# Side-chain replacements in a minibinder against ribosomal protein bS6

The target was small ribosomal subunit protein bS6 from Erythrobacteraceae.

Target sequence: MAHYEHVFLARQDLSQAQVDALAASATEIIEANDGKVTKTETWGLKNLAYKIDRNRKAHFVMLNIEGPGSVVAELERQTRINEDVIRYMTIRMDEPEEGPSVMMRKNDRDRKKRSDREERS

Starting minibinder: QDYRSPEFRLALLTLFQDPDMRKELKKLAREKLKDKYAEEIVKAFGGNTIAESALKKYGKALENLAKEVLKAESKEEAKKALKKFVESLKKILQ

Here is the predicted structure of the unmutated complex.
């Protein structure tokens, strides 16, 4: 039993509903292959350092996975042929990360600041 | 022990997920490092899965790489950042 952080990057022109569907599809693949998704985070639409397949931005999705290495192999095989995913990377973790990632805590702080400012404006 | 800061995750994903950048890394490592160390770097960063232990071992060099990649405005500039990363590894791996 191993722990993984799998991040995939989806085309910038997708809606949030389409991005959520991609995360759900990845979860189904993992669960069908003796894996478990222990945390799902949508990091949002972020700038890329340079264009990838005509995208200047991408939707970032992170899945924490618990399972045999074969679950990651199958997930990556299906992800490689998915036209909506432009890139992905997997980190084999020494131990699972507890609670929201630093990325999610940063996103929550930024979203809260924008909401407060817009209400006063 | 959080080597997964938002900026570093984005920079590293942009770089290491690009097959062209992985190919460039392999070329630079074999060109600049002794064969033993070049092979270690290729195993660590040349594929689509990276062990967290490798991220920790090279954490400072990866931090500097991430900073340079975030400043890059083109793939060519990202390749220059990769060259600086490999050069810094020469000092670490002696």
């Amino acid at each position: 039993m191993a722990h993984y952080e799998h991040v995939f990057l989806a085309r910038q022109d997708l809606s949030q509903a389409q991005v959520d569907a991609l995360a759900a599809s990845a979860t189904e693949i993992i669960e069908a292959n003796d894996g478990k998704v222990t945390k799902t985070e949508t990091w949002g639409l972020k700038n890329l350092a340079y264009k990838i397949d005509r995208n200047r931005k991408a939707h970032f999705v992170m899945l924490n996975i618990e399972g045999p290495g074969s679950v990651v192999a199958e997930l990556e095989r299906q992800t490689r042929i998915n036209e909506d995913v432009i890139r992905y990377m997997t980190i084999r973790m020494d131990e699972p990360e507890e609670g929201p990632s630093v990325m999610m805590r940063k996103n929550d702080r930024d979203r809260k600041k924008r909401s407060d400012r817009e209400e006063r404006s | 022990q959080d080597y997964r800061s938002p900026e570093f995750r984005l920079a590293l994903l942009t770089l290491f997920q690009d097959p062209d950048m992985r190919k460039e890394l392999k070329k630079l490592a074999r060109e600049k490092l002794k064969d033993k160390y070049a092979e270690e770097i290729v195993k660590a960063f040349g594929g689509n899965t990276i062990a967290e232990s490798a991220l920790k071992k090279y954490g400072k060099a990866l931090e500097n790489l991430a900073k340079e990649v975030l400043k890059a405005e083109s793939k060519e500039e990202a390749k220059k950042a990769l060259k600086k990363f490999v050069e810094s590894l020469k000092k670490i791996l002696q």

All structures and effects here were computed rather than measured, with each outcome drawn from a comparison of predicted interfaces.

## The first helix and the strand pairing

The first variant was L10M/E52F/A78R. Binder L10 lay against target K46, F60 and M103, and binder A78 against target Y50. Binder E52 paired backbones with target R92, touched M93 and hydrogen-bonded to the D94 backbone. Set against the starting design, the variant's predicted binding was inferior, so the start remained the baseline, the best design so far.

M10 no longer reached target M103, F52 lost the bond to target D94, and binder M21 and K75 left target Y50. These losses may explain the decline, but no single replacement could be blamed.

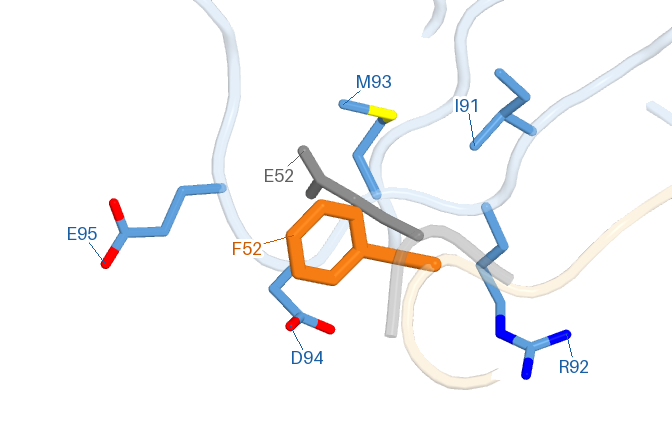
E52F beside target R92, M93 and D94, with the old side chain in gray, the new one in orange and target residues in blue. The close-ups each come from a single predicted structure, whose polar contacts are dashed; the text goes by what most predictions agree on, which may be fewer bonds.

Next came Q17G/E68D. Q17, on the binder's first helix, rested on target R87, while E68 had no lasting contact. The prediction marked this as probably a better binder, and it became the baseline.

G17 only grazed target R87 and Y88, but binder D18 traded its hydrogen bond to target Y50 for contact with R87, and binder L12 reached target M89. Removing the glutamine side chain may have let its neighbors settle closer.

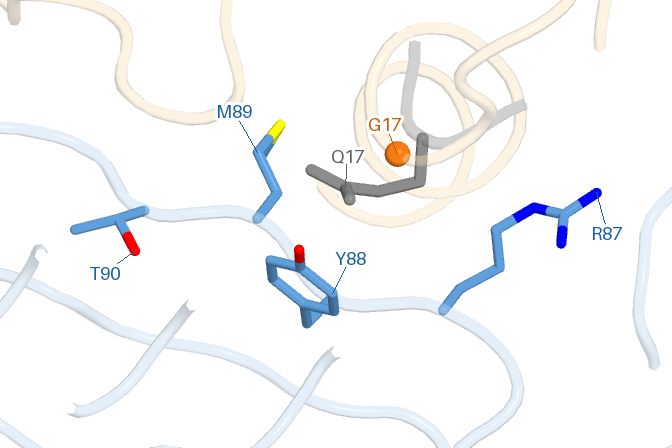
Q17G near target R87, Y88 and M89.

A51S/E52L altered the junction between the binder's strand and fourth helix. A51 brushed target R92, and E52 contacted target R92, M93 and the like-charged D94. In this binder, the pair was predicted to leave binding about the same, and it was not kept.

L52 retained the backbone pairing and the contact with target M93, but the hydrogen bond to D94 went, as did binder K56's salt bridge to it. Relief of charge repulsion may have offset those losses.

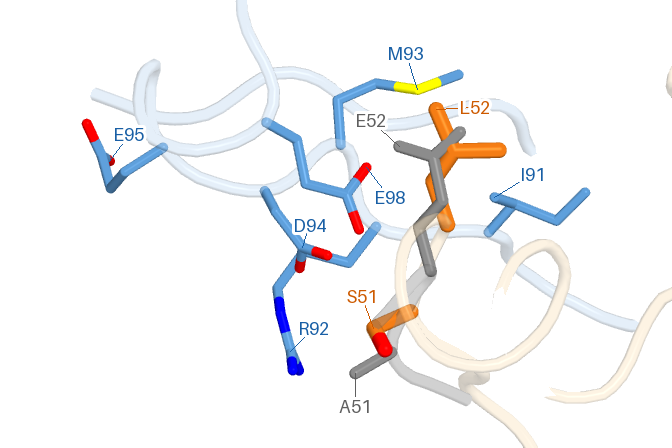
A51S and E52L alongside target I91 through E95.

L13V/D35P/E52L combined the same replacement of E52 with changes at L13, which sat among target V7, L9, F60, Y88 and M89, and at D35, which made no stable contact. Following these replacements, the complex showed improved predicted binding, and all three were carried forward.

V13 exchanged target F60 for R87, L52 added target I91, and binder S53 formed hydrogen bonds to target D94. The shorter valine plausibly seated the helix better on this largely hydrophobic patch, although its effect was not isolated.

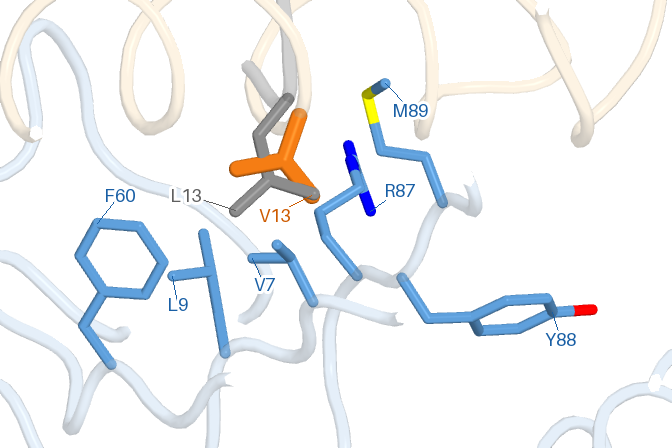
L13V among target V7, L9, F60, R87, Y88 and M89.

T14V/E73Q was evaluated next. Binder T14 leaned on target Y50, and binder E73 skimmed target A49 and Y50. This variant was expected to bind about as strongly as the baseline, which stayed in place.

V14 kept target Y50 and added target I52, while Q73 stayed peripheral. Valine resembles threonine in shape, so the hydroxyl probably contributed little.

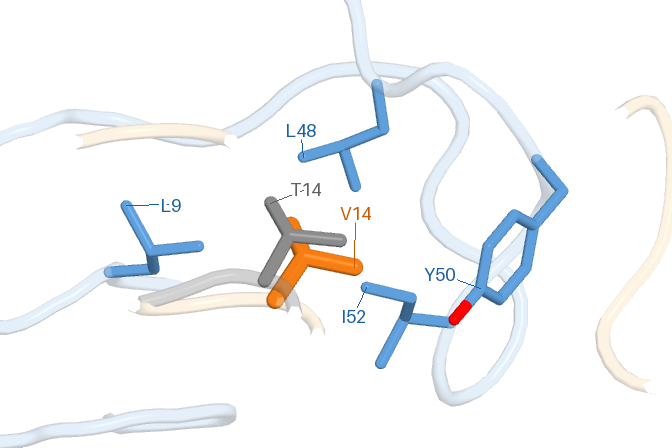
T14V near target Y50 and I52.

## Around the target's acidic loop and strand edge

In A51S/G59R, the old binder residues did little at the interface: A51 lightly touched target R92, and G59 had no regular partner. Compared with the baseline, the variant's computed binding was superior, and both replacements were kept.

S51 made only glancing contact with target I91, R92 and D94, and R59 with target E98. Nearby, however, the backbone of binder L52 bonded to target D94, while binder S53 touched target E95 and binder K56 formed a salt bridge with it. The benefit therefore looked indirect, perhaps from better alignment and added positive charge beside an acidic loop.

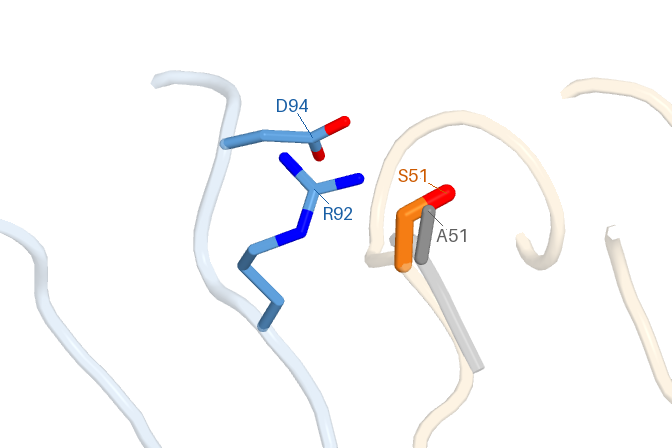
A51S beside target R92 and D94.

R4E/K57R replaced binder R4, at the fringe of target E98, G99 and S101, and K57, which had no persistent contact. The prediction labeled it probably a worse binder, and it was dropped.

Neither new residue engaged the target, and binder L52 and S53 lost their hydrogen bonds to target D94. Reversing a charge near the acidic loop seemed a likelier cause than the conservative K57R.

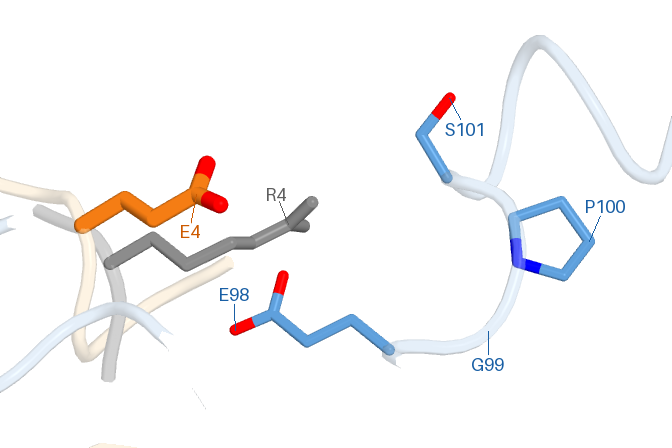
R4E near target E98, G99, P100 and S101.

E7W/T49N involved binder E7, which had no stable partner, and T49, a strand residue that hydrogen-bonded to target E76 and lay against T90. In this binder, the pair sharply reduced predicted binding and was discarded.

N49 kept the bond to target E76 but lost T90, and W7 found no lasting contact. Asparagine suits strands less well than threonine and may have loosened the pairing, though the contacts hardly explained so large a drop.

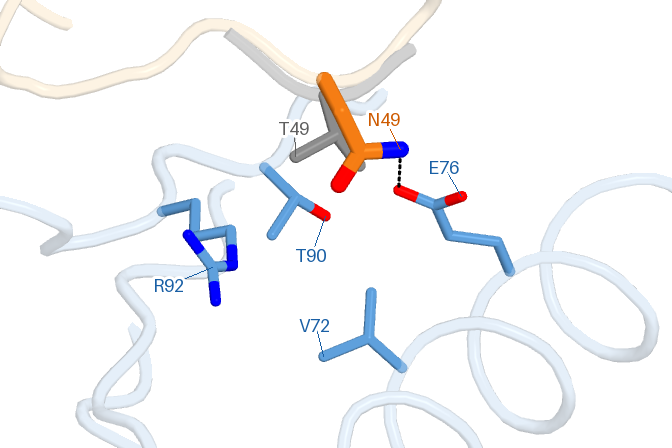
T49N with target V72, E76, T90 and R92.

L55F/K56W put aromatic rings on the binder's fourth helix, where L55 touched target I91 and K56 formed the salt bridge to target E95. Following the change, the modelled complex showed severely impaired binding, and the baseline stood.

F55 still met target I91 and W56 reached target V102, but the salt bridge disappeared, along with the bonds from binder L52 and S53 to target D94. Extra hydrophobic bulk apparently could not substitute for that polar network.

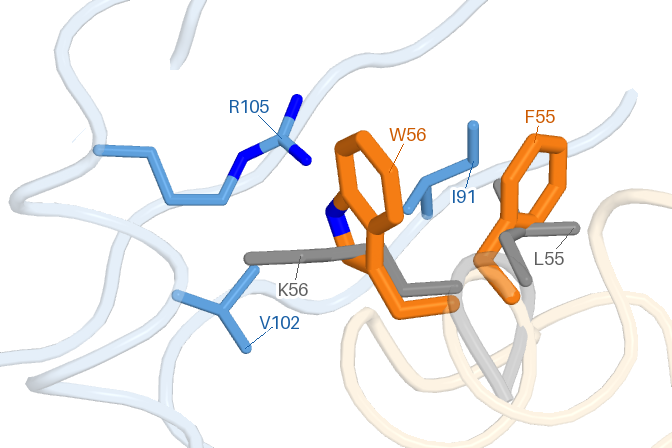
L55F and K56W near target I91, V102 and R105, with the old binder laid onto the new pose.

N48W/L70W was then evaluated. Binder N48 touched target Y88 and paired backbones with T90, while binder L70 just reached target A49. This variant was predicted to bind far more weakly than the baseline and was set aside.

W48 added target E76, and W70 lay against target L48 and A49, yet the hydrogen bonds to target D94 were again lost. Accommodating the large rings may have pulled the binder away from that residue.

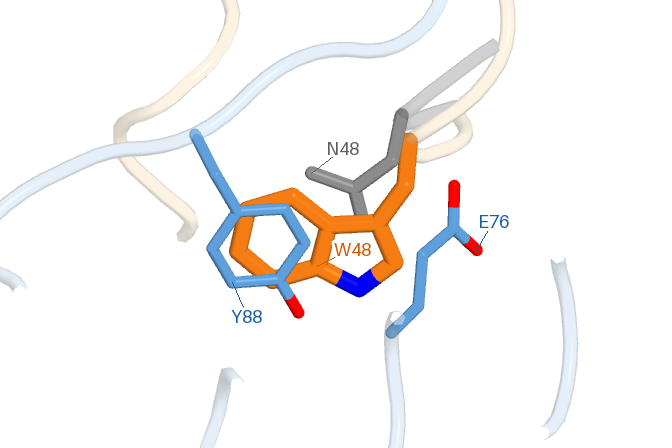
N48W beside target E76 and Y88.

## The hydrophobic patch and its charged surroundings

V13L/E73K returned leucine to binder position 13, where valine contacted target V7, L9, R87, Y88 and M89. It also reversed the charge of binder E73, on the margin of target A49 and Y50. Against the baseline, its predicted binding was inferior, so it was not kept.

L13 lost target R87, and further away the binder lost its contacts with target E95. This fitted the idea that valine seated the helix better, although K73, which only brushed target Y50, could have contributed.

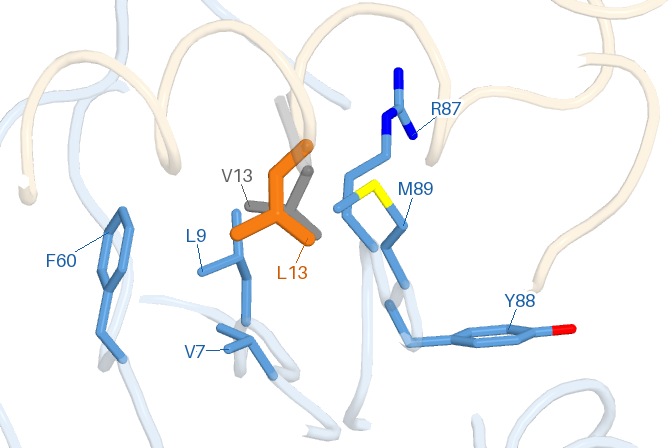
V13L among target V7, L9, R87, Y88 and M89.

R4E/K23E/L55I changed binder R4, loosely alongside target E98, G99 and S101; K23, with no consistent contact; and L55, against target I91. It was computed to be probably a worse binder and went no further.

I55 kept target I91 and added M104, while E4 only skimmed target R105. Binder L52 lost its bond to target D94, and binder K56 its salt bridge. Both R4E variants had now declined, suggesting that added negative charge suited the acidic loop poorly.

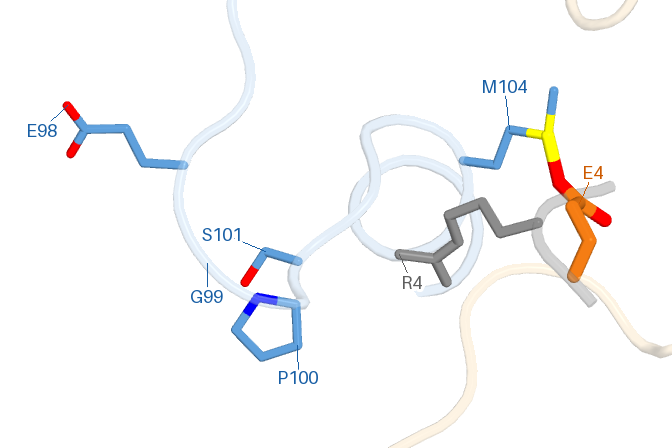
R4E near target E98 through S101 and M104.

L12K/D18E replaced binder L12, which rested on target M89, and D18, which formed a salt bridge with target R87. In this binder, the pair greatly reduced modelled binding and was rejected.

E18 preserved its salt bridge, and K12 made a new one with target E5 while touching M89 and I91. However, binder L10 lost target L9, binder V13 lost target R87, and binder L52 lost its bond to target D94. A charge beside the hydrophobic patch may have disturbed the seating of the helix.

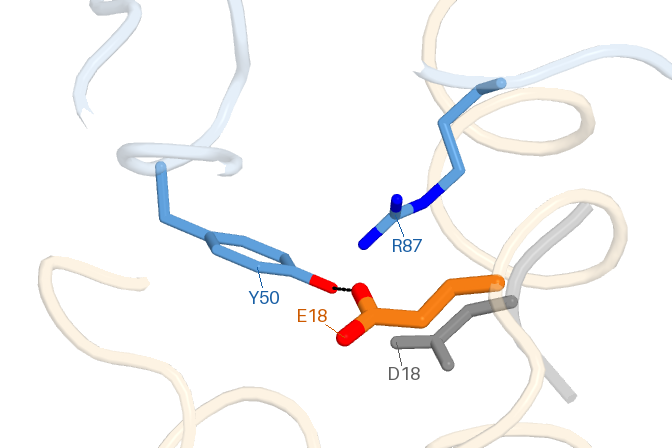
D18E with target Y50 and R87.

V13N/D18L swapped the chemistry of two binder residues: V13, in the patch around target V7, L9 and M89, and D18, the partner of target R87. Following these replacements, the complex showed heavily impaired predicted binding, and neither was retained.

The binder could not be placed reliably, so its new contacts were unknown. Burying a polar amide and removing a salt bridge were both plausible causes.

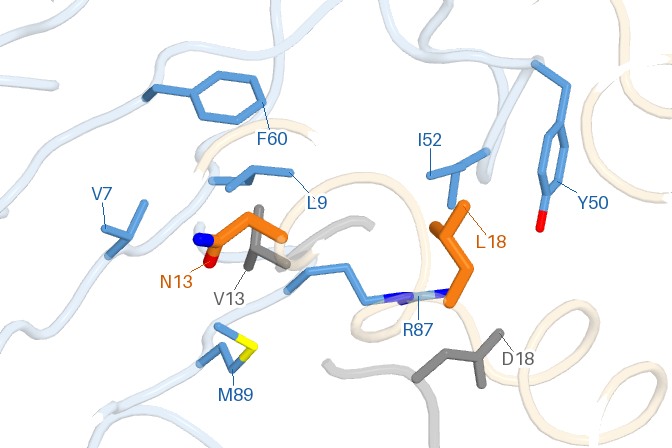
V13N and D18L with target V7, L9, Y50, R87 and M89.

## The binder's strand and flanking helices

K34S/T49I was evaluated next. Binder K34 had no enduring contact, while T49 bonded to target E76 and touched T90. The variant was expected to bind about as strongly as the baseline and was not adopted.

I49 gave up the hydrogen bond but kept target T90 and gained V72. Since N49 had kept that bond in a far poorer variant, a beta-branched shape seemed more important here than polarity.

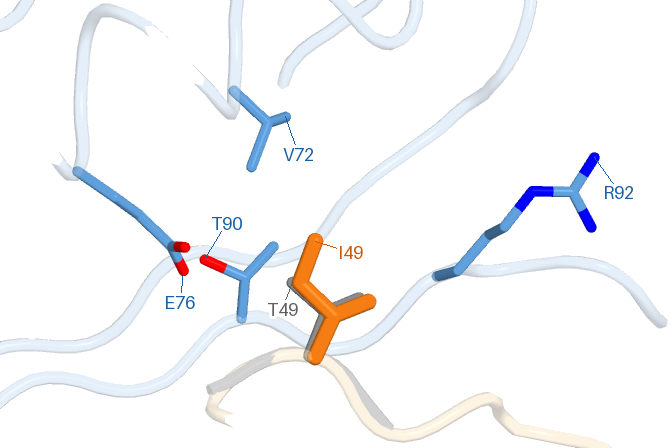
T49I with target V72, E76, T90 and R92.

D2F/L55I changed binder D2, which had no stable contact, and L55, which lay against target I91. Set against the baseline, its predicted binding was superior, and it became the new baseline.

F2 found no steady partner and I55 still met target I91, so their own contacts did not explain the gain. Removing a negative charge may have helped nearby binder R4 approach the acidic loop, where it now hydrogen-bonded to the backbone. The result also suggested that L55I's earlier companions had caused that variant's decline.

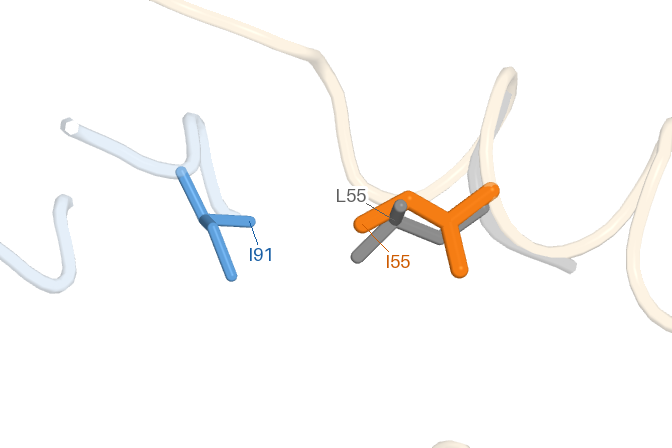
L55I beside target I91.

In I50D/K56R/S74M, the original binder I50 paired backbones with target T90 and R92. Binder K56 engaged target E95 and the P96 backbone, and binder S74 grazed target Y50. The prediction marked this as probably a much worse binder, and it was dropped.

The binder shifted on the target. D50 touched target M89 and kept the T90 pairing but lost R92, R56 bridged to target D94 instead, and M74 remained marginal. Aspartate is a poor strand former and may have partly undone the pairing.

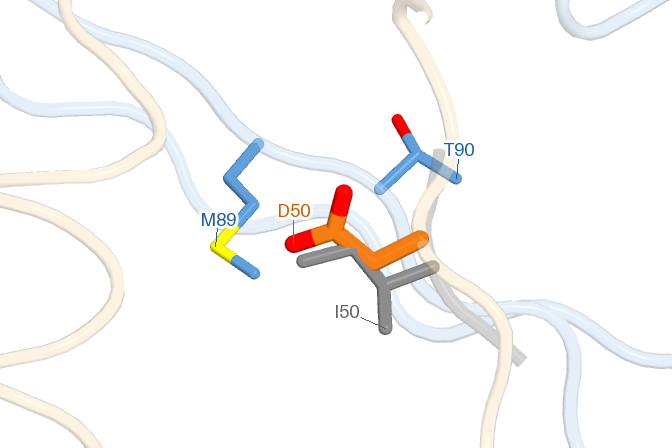
I50D beside target M89 and T90.

L12K/S74T again replaced binder L12, next to target M89, this time with S74, at the edge of target Y50. In this binder, the pair was predicted to reduce binding severely, and the baseline was unchanged.

K12 again formed a salt bridge with target E5, and T74 stayed peripheral. Binder R4, R9 and L10 lost interactions with target E98, I91 and L9, respectively. Two large declines with different companions pointed to L12K as the likely cause.

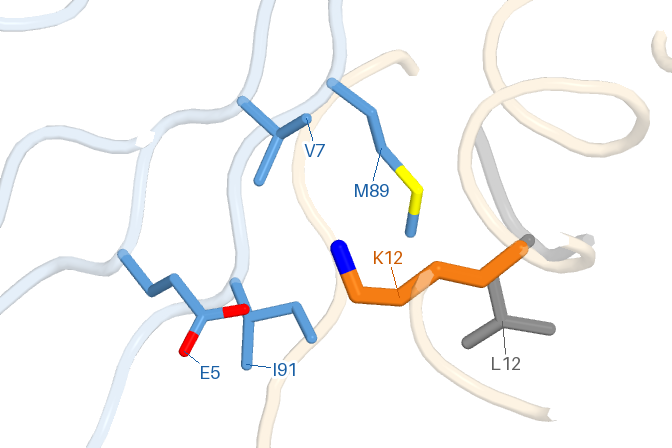
L12K among target E5, V7, M89 and I91.

## The whole interface

The best design overall was the D2F/L55I variant, which carried D2F/L13V/Q17G/D35P/A51S/E52L/L55I/G59R/E68D relative to the start. Its interface was confidently modelled, and its predicted binding was far better than the starting design's.

Final sequence: QFYRSPEFRLALVTLFGDPDMRKELKKLAREKLKPKYAEEIVKAFGGNTISLSAIKKYRKALENLAKDVLKAESKEEAKKALKKFVESLKKILQ

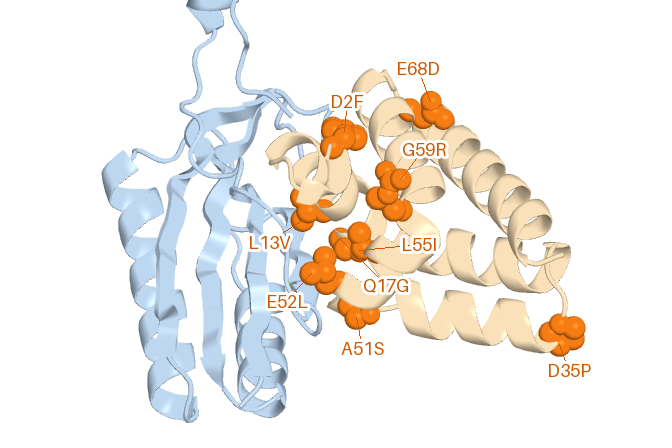
The final complex, with the target in pale blue, the binder in pale orange and side chains that differ from the start as orange spheres.

The predictions favor a binder helix with compact hydrophobic side chains over target V7, L9, F60 and M89, supplied here by L10, L12 and V13. Valine appears preferable to leucine at binder position 13, and the favored designs pair a minimal G17 with an acidic D18 facing target R87. Either threonine or valine at position 14 suits target Y50.

They also favor backbone pairing from binder N48, I50 and L52 to target T90 and R92, with beta-branched residues at binder positions 49 and 50 and an aliphatic residue at 55 against target I91. The acidic loop is best met by hydrogen-bond donors and positive charge: the binder's L52 backbone and S53 at target D94, binder K56 at target E95, and binder R4 along the backbone of target E98 to P100. Binder R9 adds salt bridges to target E5 and E97.

Because replacements always came in groups, individual warnings remain inferences. The predictions argue against glutamate at binder position 4, lysine at 12, asparagine at 13, poor strand formers at 49 and 50, and large aromatics at 48, 55, 56 or 70. A new contact was a poor trade when it came with a disturbed helix, strand pairing or hydrogen-bond network around target D94.